A lysine in a loop, with acidic side chains nearby, is the landmark of this site on a DUF3284 domain-containing protein. The binder is an antibody Fv with chains VH and VL. All structures and effects on binding described here come from a prediction model, and none has been measured in a laboratory.

Target sequence: MNTFKTEVLLKYSAKDIFNIFTKSARLNFPNFNEKKAVGTFVQQKNNKRFKVEITNFEKNRVYEIKTSNKRESTITRYELVHIDLENTKLIFIESESKRNIFGKINSALVRVLFGKRQPEEFNKFIKKLEMELENNSVNL

Starting design: VH: EVQLQQSGAELVKPGASVKLSCKASGYTFTIKYFYWVKQRPGQGPEWIGEIRTSTGYAKFNEKFKSKATLTVDKSSSTAYIQLSSLTSEDSAVYYCSSENPYDPSERGLAYWGQGTTLTVSS VL: DVVMTQTPKFLLVSAGDRVTITCKASQSVYSQLAWYQQKPGQSPKLLIYYASNRYTGVPDRFTGSGYGTDFTFTISAVQAEDLAVYFCQQLNSLSPTFGGGTKLEIK

Folding the sequences together gives this model.
Amino acid sequence: MNTFKTEVLLKYSAKDIFNIFTKSARLNFPNFNEKKAVGTFVQQKNNKRFKVEITNFEKNRVYEIKTSNKRESTITRYELVHIDLENTKLIFIESESKRNIFGKINSALVRVLFGKRQPEEFNKFIKKLEMELENNSVNL
Amino acid sequence: EVQLQQSGAELVKPGASVKLSCKASGYTFTIKYFYWVKQRPGQGPEWIGEIRTSTGYAKFNEKFKSKATLTVDKSSSTAYIQLSSLTSEDSAVYYCSSENPYDPSERGLAYWGQGTTLTVSS
Amino acid sequence: DVVMTQTPKFLLVSAGDRVTITCKASQSVYSQLAWYQQKPGQSPKLLIYYASNRYTGVPDRFTGSGYGTDFTFTISAVQAEDLAVYFCQQLNSLSPTFGGGTKLEIK
Repeated sequence: MNTFKTEVLLKYSAKDIFNIFTKSARLNFPNFNEKKAVGTFVQQKNNKRFKVEITNFEKNRVYEIKTSNKRESTITRYELVHIDLENTKLIFIESESKRNIFGKINSALVRVLFGKRQPEEFNKFIKKLEMELENNSVNL
Repeated sequence: EVQLQQSGAELVKPGASVKLSCKASGYTFTIKYFYWVKQRPGQGPEWIGEIRTSTGYAKFNEKFKSKATLTVDKSSSTAYIQLSSLTSEDSAVYYCSSENPYDPSERGLAYWGQGTTLTVSS
Repeated sequence: DVVMTQTPKFLLVSAGDRVTITCKASQSVYSQLAWYQQKPGQSPKLLIYYASNRYTGVPDRFTGSGYGTDFTFTISAVQAEDLAVYFCQQLNSLSPTFGGGTKLEIK
């Protein structure tokens, strides 16, 4: 099992960050219900026939997705650690339980699983996340 | 095109206090945080602290907690640092800085004031 | 506090030389590292953020790399205008700390 773990300090509240995760879940899972999020899934109809499932959803703390088929699975986990009102540590954990995986994983939170490029992909994700956070903080 | 304009050089006696200013200008965004940095000749910079413009909430390097006070005037986009009980160890250039308010993903101090030289001598 | 140990403190090189400067963090800062250039009598300028991303307008000869605790800043072919002090900063803690700086001089 290959695991990539990294973290970043974000100068935003855990609530604001998690609201982006909730928005992403609402867009990507047609039957998403925030109060019963765990177990919500969608079946991707592509060559690989991946199932994308929410495996953990703890408001303002944890968002976790499993992308799997019969041969392979990837677990992508976001943890938020409250530091203060304006600062949150985002911990990113991605675990691959089998051989190399190609193809798309949830487009809002997509990760490329070639191992050696994961820090670069995480930096791209953080750039997108911070832009979304700043857009939401300007005039509600 | 954010610009940070700092107040002029100060020559002060030991034991005094001084208040330095940093005025931000630019049309499209308000500076979210002002950062303050101390730099002595031949030494690396030291982060003093930061203040959030919208709330006035300040955080400090523990080394400077009893030395520095940060304030901000939202209406003029001006940040202030007050240094108290001055000694010769406080003689340095003091910078204000900010991250890029137009792209928060560029994590780093993109904008810097010109610096204010503080000289503490008897 | 995260201590940033920067080496070397001083470099004297010829124009066209390759320059390498390192920063080591006392604990992992992941990719949260910036590099700055400070020319004589000037304020610092941001060169690199997220360990390896060039800031807008920064020439290609300036590159950064690293992850975790070990970071490298490189100037591929030094020009006379690159005479400056260079320093790193970690941004993965509430107290973002700087390296001690490297003075670069050109013969």

Numbering runs sequentially along each chain rather than following an antibody scheme. Binder residues carry a VH or VL label, and unlabelled residues belong to the target.

The landmark, Lys11, starts in a salt bridge with VH Glu50, while Asp84 and Glu86 pair with basic residues of CDR-H2. CDR-H3 lies against a helix bearing Lys127 and Glu130, and VL covers the strand from Lys5 to Leu9. Each design is built on the best design so far and compared with it.

## Design 1: VH S105E

Is VH S105E, in CDR-H3, bad news for binding?

Prediction: Yes, binding suffers. VH Ser105 rests against Lys127. The glutamate keeps that contact and reaches Met131 but forms no salt bridge, and VH Pro104 slips off Glu130. An unpaired negative charge so near Glu130 may be the cost.

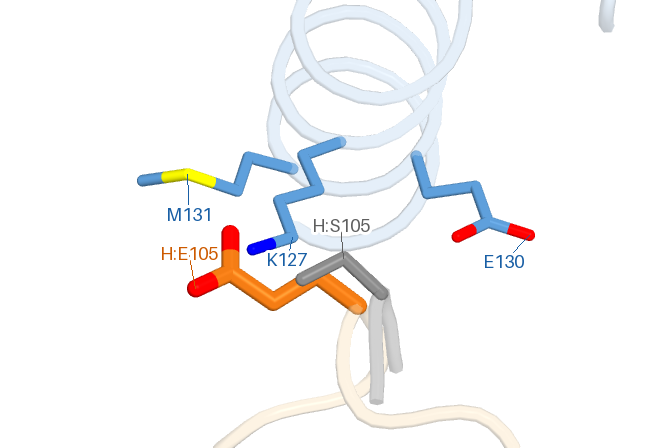
VH S105E near Lys127, Glu130 and Met131, with the old side chain gray, the new one orange and target residues blue. Each close-up shows one of several predicted models, with close polar atoms joined by dashes; the discussion ignores those that don't recur across predictions.

## Design 2: VL Y30F

Which way does VL Y30F, in CDR-L1, shift affinity?

Prediction: Neither way; affinity is likely unchanged. Phenylalanine lies against Thr6 and Glu7 as tyrosine does, but lacks the hydroxyl that hydrogen bonds to Glu7. Elsewhere, VH Lys32 gains a hydrogen bond to Tyr12. The hydroxyl appears dispensable.

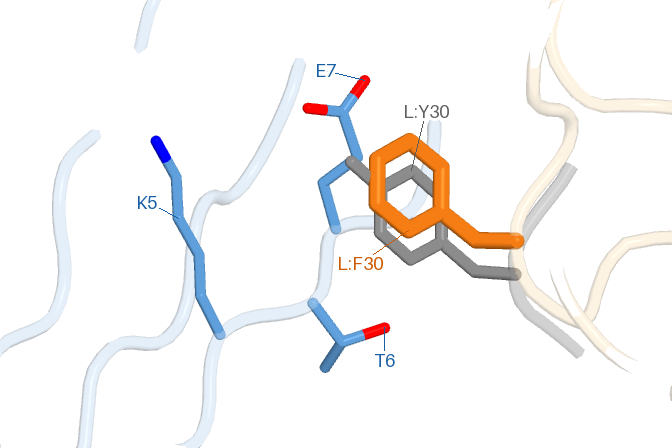
VL Y30F beside Lys5, Thr6 and Glu7.

## Design 3: VH Y102E and P104H

Should VH Y102E with VH P104H, both in CDR-H3, be considered a downgrade?

Prediction: No, essentially a lateral move. VH Tyr102 only grazes Met131, and the glutamate finds no lasting partner. Histidine makes lighter contact with Glu130 than proline does, while VH Lys32 again bonds to Tyr12. Neither original side chain seems essential.

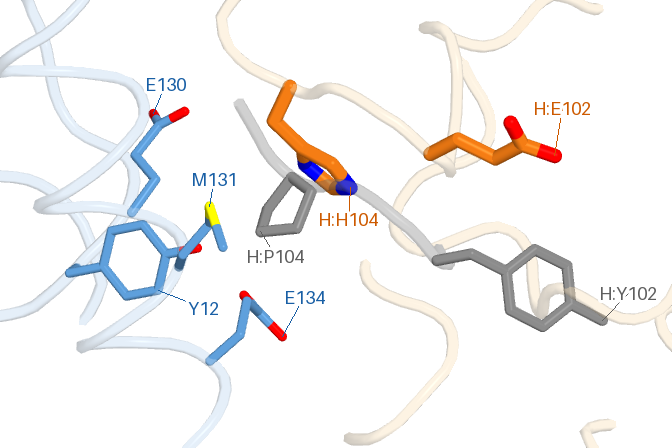
VH Y102E and P104H with Tyr12, Glu130, Met131 and Glu134.

## Design 4: VH S105V

What binding outcome should we expect from VH S105V?

Prediction: Likely comparable to the best design so far. Valine touches Glu130 as well as Lys127, but VH Pro104 leaves Glu130 and VH Arg107 loses its hydrogen bond to the Leu9 backbone. VL Tyr30 trades packing on Glu7 for contacts with Val8, Phe122 and Asn123. Gains and losses seem to cancel.

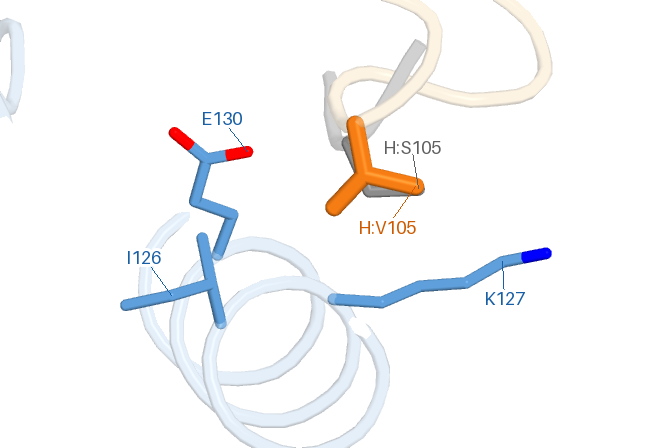
VH S105V near Ile126, Lys127 and Glu130.

## Design 5: VH Y57R

Would VH Y57R, in CDR-H2, make a stronger or weaker binder?

Prediction: Stronger. Tyrosine merely brushes Glu86, whereas the long, positively charged arginine forms a salt bridge with it, alongside VH Arg52. This apparently outweighs losing the hydrogen bond from VH Tyr33 to Glu86 and the contact of VH Pro104 with Glu130. The change is carried forward.

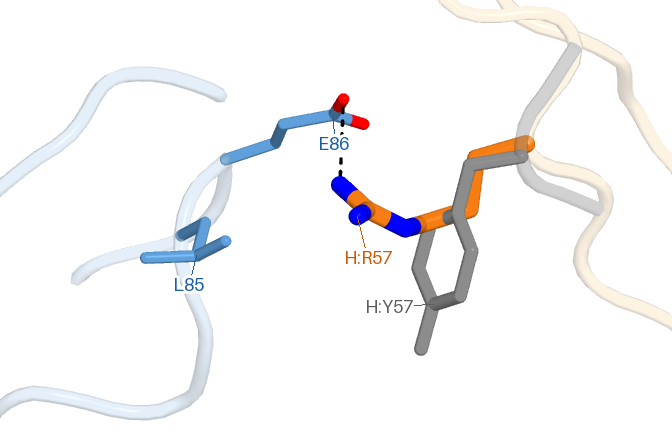
VH Y57R beside Leu85 and Glu86.

## Design 6: VH K32R

Would VH K32R, in CDR-H1, be preferred for engaging the target?

Prediction: No; neither version binds better. Arginine keeps the lysine's salt bridge to Glu134, adds packing against Glu134 and Tyr12, and hydrogen bonds to Tyr12 and the Lys11 backbone. The extra contacts bring no clear gain, so the shared positive charge may be what matters.

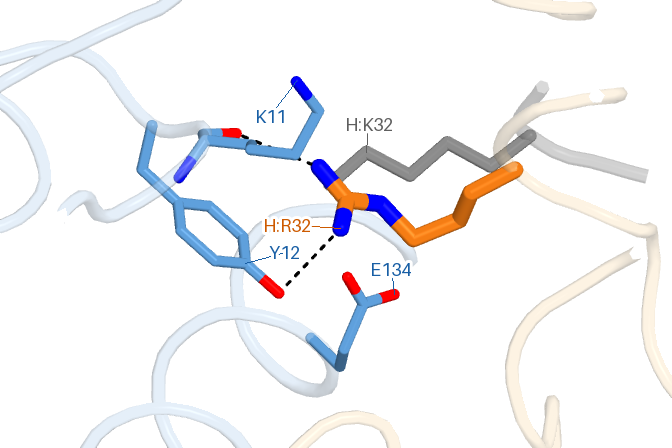
VH K32R with Lys11, Tyr12 and Glu134.

## Design 7: VH S105D

Does VH S105D spell trouble for binding?

Prediction: Yes, binding weakens. In the best design so far, VH Ser105 touches both Lys127 and Met131. Aspartate keeps only the Lys127 contact and, like glutamate earlier, makes no salt bridge. Both acids fare worse where neutral valine is tolerated, which suggests repulsion from Glu130.

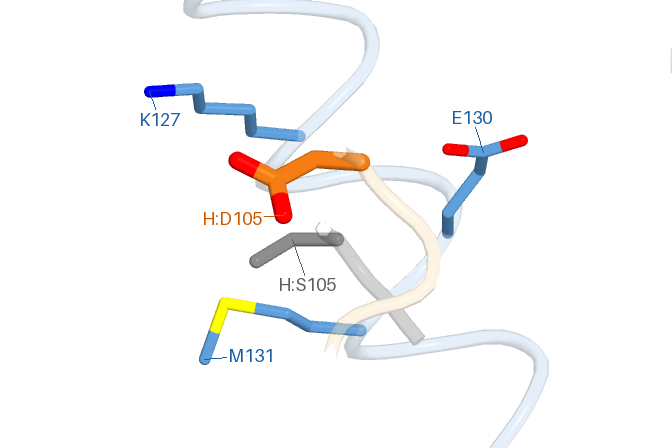
VH S105D near Lys127, Glu130 and Met131.

## Design 8: VL Y50R and N92I

In which direction do VL Y50R and VL N92I together move affinity?

Prediction: Upward; affinity likely rises. In CDR-L2, tyrosine leans on Lys127 and hydrogen bonds to Glu130, whereas arginine forms a salt bridge with Glu130. In CDR-L3, isoleucine packs against Glu7, giving up asparagine's contact with Val8 and its bond to the Leu9 backbone.

VH Pro104 and the VH Ser105 backbone also engage Glu130, and VL Tyr30 reaches Lys5. The new charge pair is a plausible contributor, but neither change is tested alone. Both are carried forward.

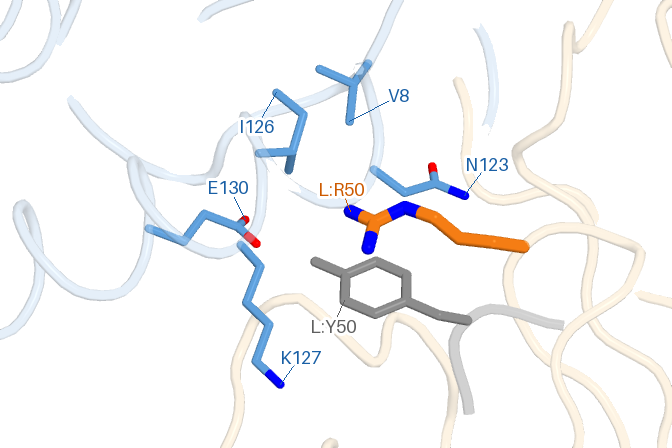
VL Y50R with Val8, Asn123, Ile126, Lys127 and Glu130.

## Design 9: VH S105A and VL R50G

Does combining VH S105A with VL R50G count as a step down?

Prediction: Yes, a downgrade. Alanine preserves serine's contact with Lys127 and its backbone hydrogen bond to Glu130. Glycine gives up the arginine's salt bridge to Glu130 and only skims Asn123. VH Arg107 pairs with Glu130 instead, and VH Arg57 loses its packing on Glu86. Removing VL Arg50 is the likelier cause, though the pair leaves that unproven.

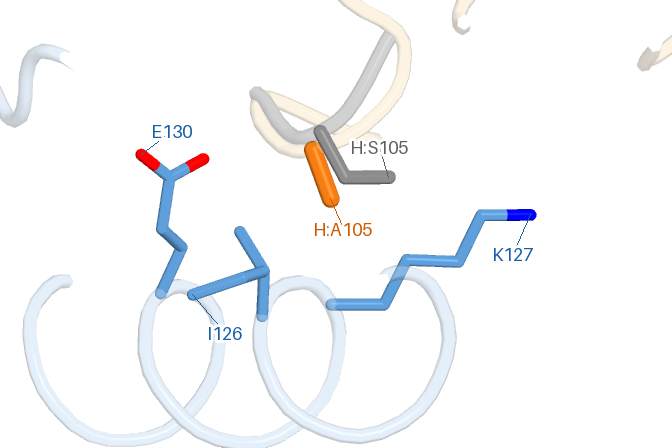
VH S105A near Ile126, Lys127 and Glu130.

## Design 10: VH S105T and VL I92A

What is the expected outcome of VH S105T with VL I92A?

Prediction: Binding is likely impaired. Threonine stays against Lys127, but the backbone bond to Glu130 disappears. Alanine, much shorter than isoleucine, leaves Glu7 and scarcely reaches Leu9. VL Tyr30 and VL Tyr67 also lose packing on Lys5 and Phe4, respectively. A looser fit along the strand, the helix or both could be responsible.

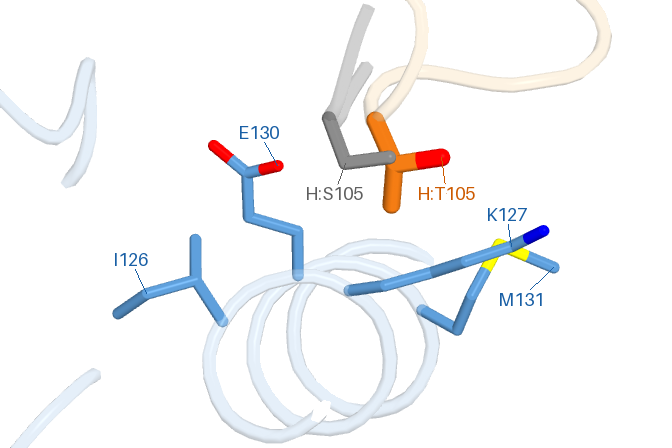
VH S105T near Ile126, Lys127, Glu130 and Met131.

## Design 11: VH R57F and VL Q32H

With VH R57F and VL Q32H, is the binder stronger or weaker?

Prediction: Weaker. Phenylalanine still lies against Glu86 but cannot form arginine's salt bridge. In CDR-L1, histidine keeps glutamine's contact with Val8 and adds a hydrogen bond to the Glu7 backbone. Packing on Lys5 and Phe4 is again lost. Given design 5, the missing charge is the main suspect, although histidine may contribute.

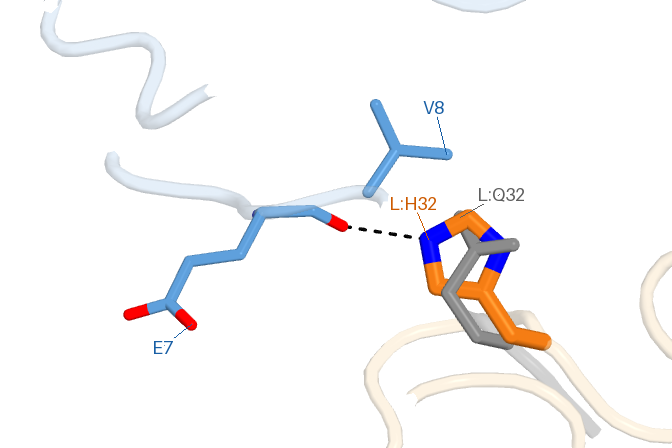
VL Q32H beside Glu7 and Val8.

## Design 12: VH E50L and VL R50K

Would VH E50L with VL R50K be preferred over the best design so far?

Prediction: No, the existing design binds far better. The variant cannot be placed reliably on the target, so its contacts are unknown. Leucine cannot replace the salt bridge from VH Glu50 to Lys11, whereas lysine at least retains the charge that pairs VL Arg50 with Glu130. Chemistry points toward the leucine, without settling the matter.

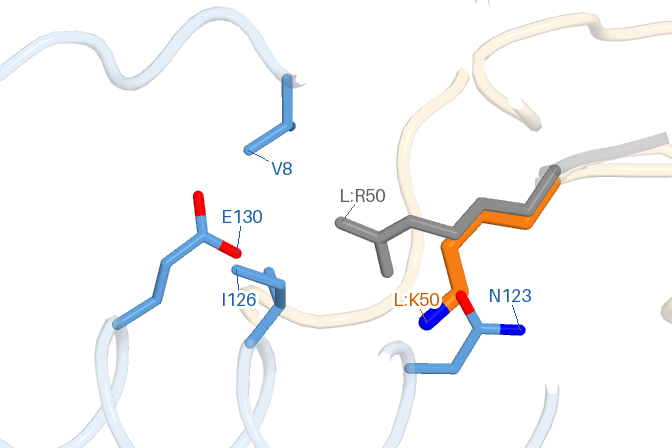
VL R50K laid onto the earlier design's pose, with Val8, Asn123, Ile126 and Glu130.

## Design 13: VL Q32W

Is VL Q32W bad news for binding?

Prediction: No, the news is neutral. Tryptophan keeps the Val8 contact, reaches Phe122 and hydrogen bonds to the Glu7 backbone. Glu130 loses its links to VL Arg50 and VH Ser105 but pairs with VH Arg107, among other shifts. A large ring fits here, apparently at the price of rearranged contacts.

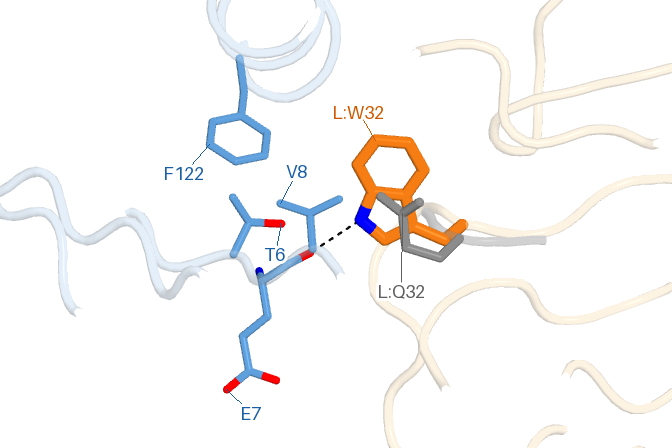
VL Q32W with Thr6, Glu7, Val8 and Phe122.

## Design 14: VH D103N and S105G

Where do VH D103N and VH S105G, both in CDR-H3, take affinity?

Prediction: Upward; affinity likely increases. Asparagine gives up aspartate's salt bridge to Lys127. Glycine loses serine's packing and backbone bond, sitting only lightly against Lys127 and Glu130. However, VH Glu106 now pairs with Lys127, and VL Arg50 settles against Asn123 and Ile126.

A more flexible, less acidic loop may fit the helix better, though the two changes cannot be credited separately. Both are carried forward.

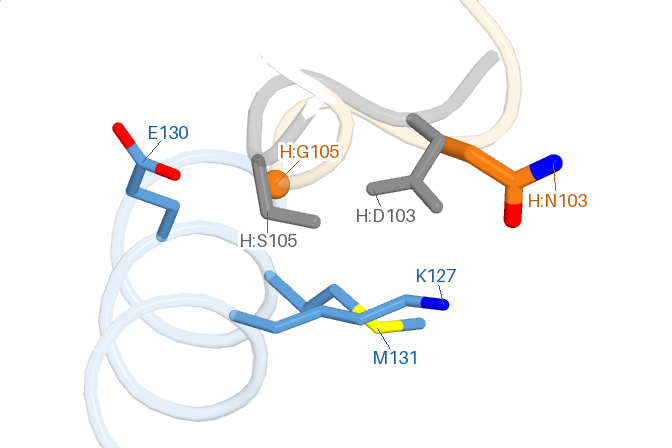
VH D103N and S105G near Lys127, Glu130 and Met131.

## Design 15: VH E50H and VL Y49S

Should VH E50H with the framework change VL Y49S be called a downgrade?

Prediction: Yes, a large one. Histidine loses the salt bridge to Lys11, and serine loses tyrosine's faint contact with Lys127. New hydrogen bonds to Lys11 from VH Tyr35 and VH Arg52 do not appear to compensate. The salt bridges from VH Glu106 to Lys127 and VL Arg50 to Glu130 also vanish. Both designs that replace VH Glu50 fall sharply, suggesting an anchor, although each includes another change.

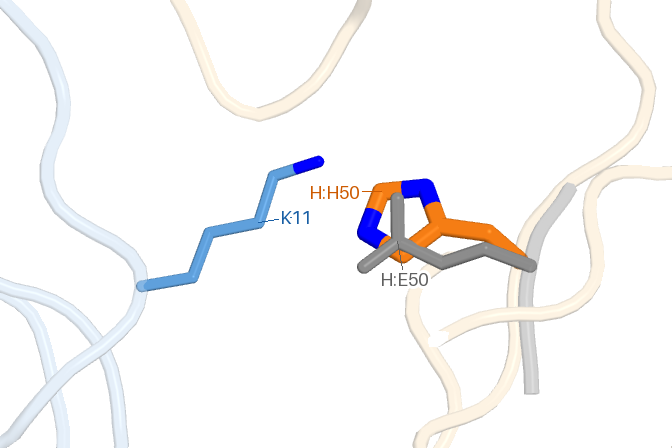
VH E50H beside Lys11.

## Design 16: VH G105A and VL L94R

What should we expect of binding after VH G105A and VL L94R?

Prediction: Likely much impaired. Alanine rests on Lys127, which glycine only grazes, and VH Glu106 loses its salt bridge there. In CDR-L3, leucine nestles against Leu9 and Asn87, whereas arginine holds no stable contact. Packing on Met131 and Ile126 is lost too. A charge may suit the partly hydrophobic patch near Lys11 poorly, and alanine may disturb CDR-H3.

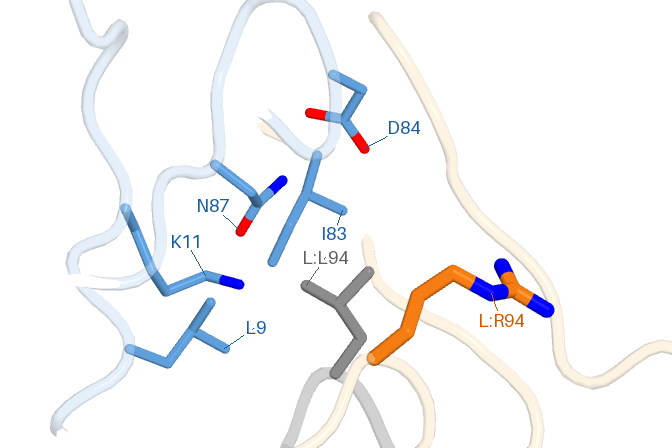
VL L94R with Leu9, Lys11, Ile83, Asp84 and Asn87.

## The resulting binder

Design 14 is the best overall, carrying VH Y57R, D103N and S105G with VL Y50R and N92I. It is predicted to bind far better than the starting design, and its modelled interface is moderately confident.

Final design: VH: EVQLQQSGAELVKPGASVKLSCKASGYTFTIKYFYWVKQRPGQGPEWIGEIRTSTGRAKFNEKFKSKATLTVDKSSSTAYIQLSSLTSEDSAVYYCSSENPYNPGERGLAYWGQGTTLTVSS VL: DVVMTQTPKFLLVSAGDRVTITCKASQSVYSQLAWYQQKPGQSPKLLIYRASNRYTGVPDRFTGSGYGTDFTFTISAVQAEDLAVYFCQQLISLSPTFGGGTKLEIK

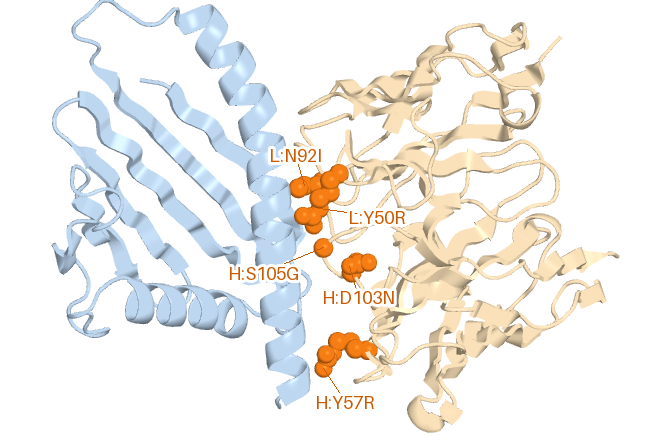
The whole final complex, with the target pale blue, the binder pale orange and side chains that differ from the start as orange spheres.

## What the target wants

The predictions favor matched charges: glutamate at VH 50 for Lys11, arginine at VH 57 for Glu86, and a basic residue at VH 32 for Glu134. VH Arg52 and VH Lys59, never varied, also meet the acids at Glu86 and Asp84. On the helix, the preferred arrangement pairs VL Arg50 with Glu130 and VH Glu106 with Lys127, with asparagine at VH 103 and glycine at VH 105.

Along the strand, the models favor uncharged packing: an aromatic ring at VL 30, isoleucine at VL 92 and leucine at VL 94, supported by the unvaried framework residue VL Tyr67. They argue against acids at VH 105 and, on evidence from paired changes, against replacing VH Glu50, removing the charge at VL 50 or putting arginine at VL 94. Extra contacts alone, as at VH 32 and VL 32, bring no predicted gain.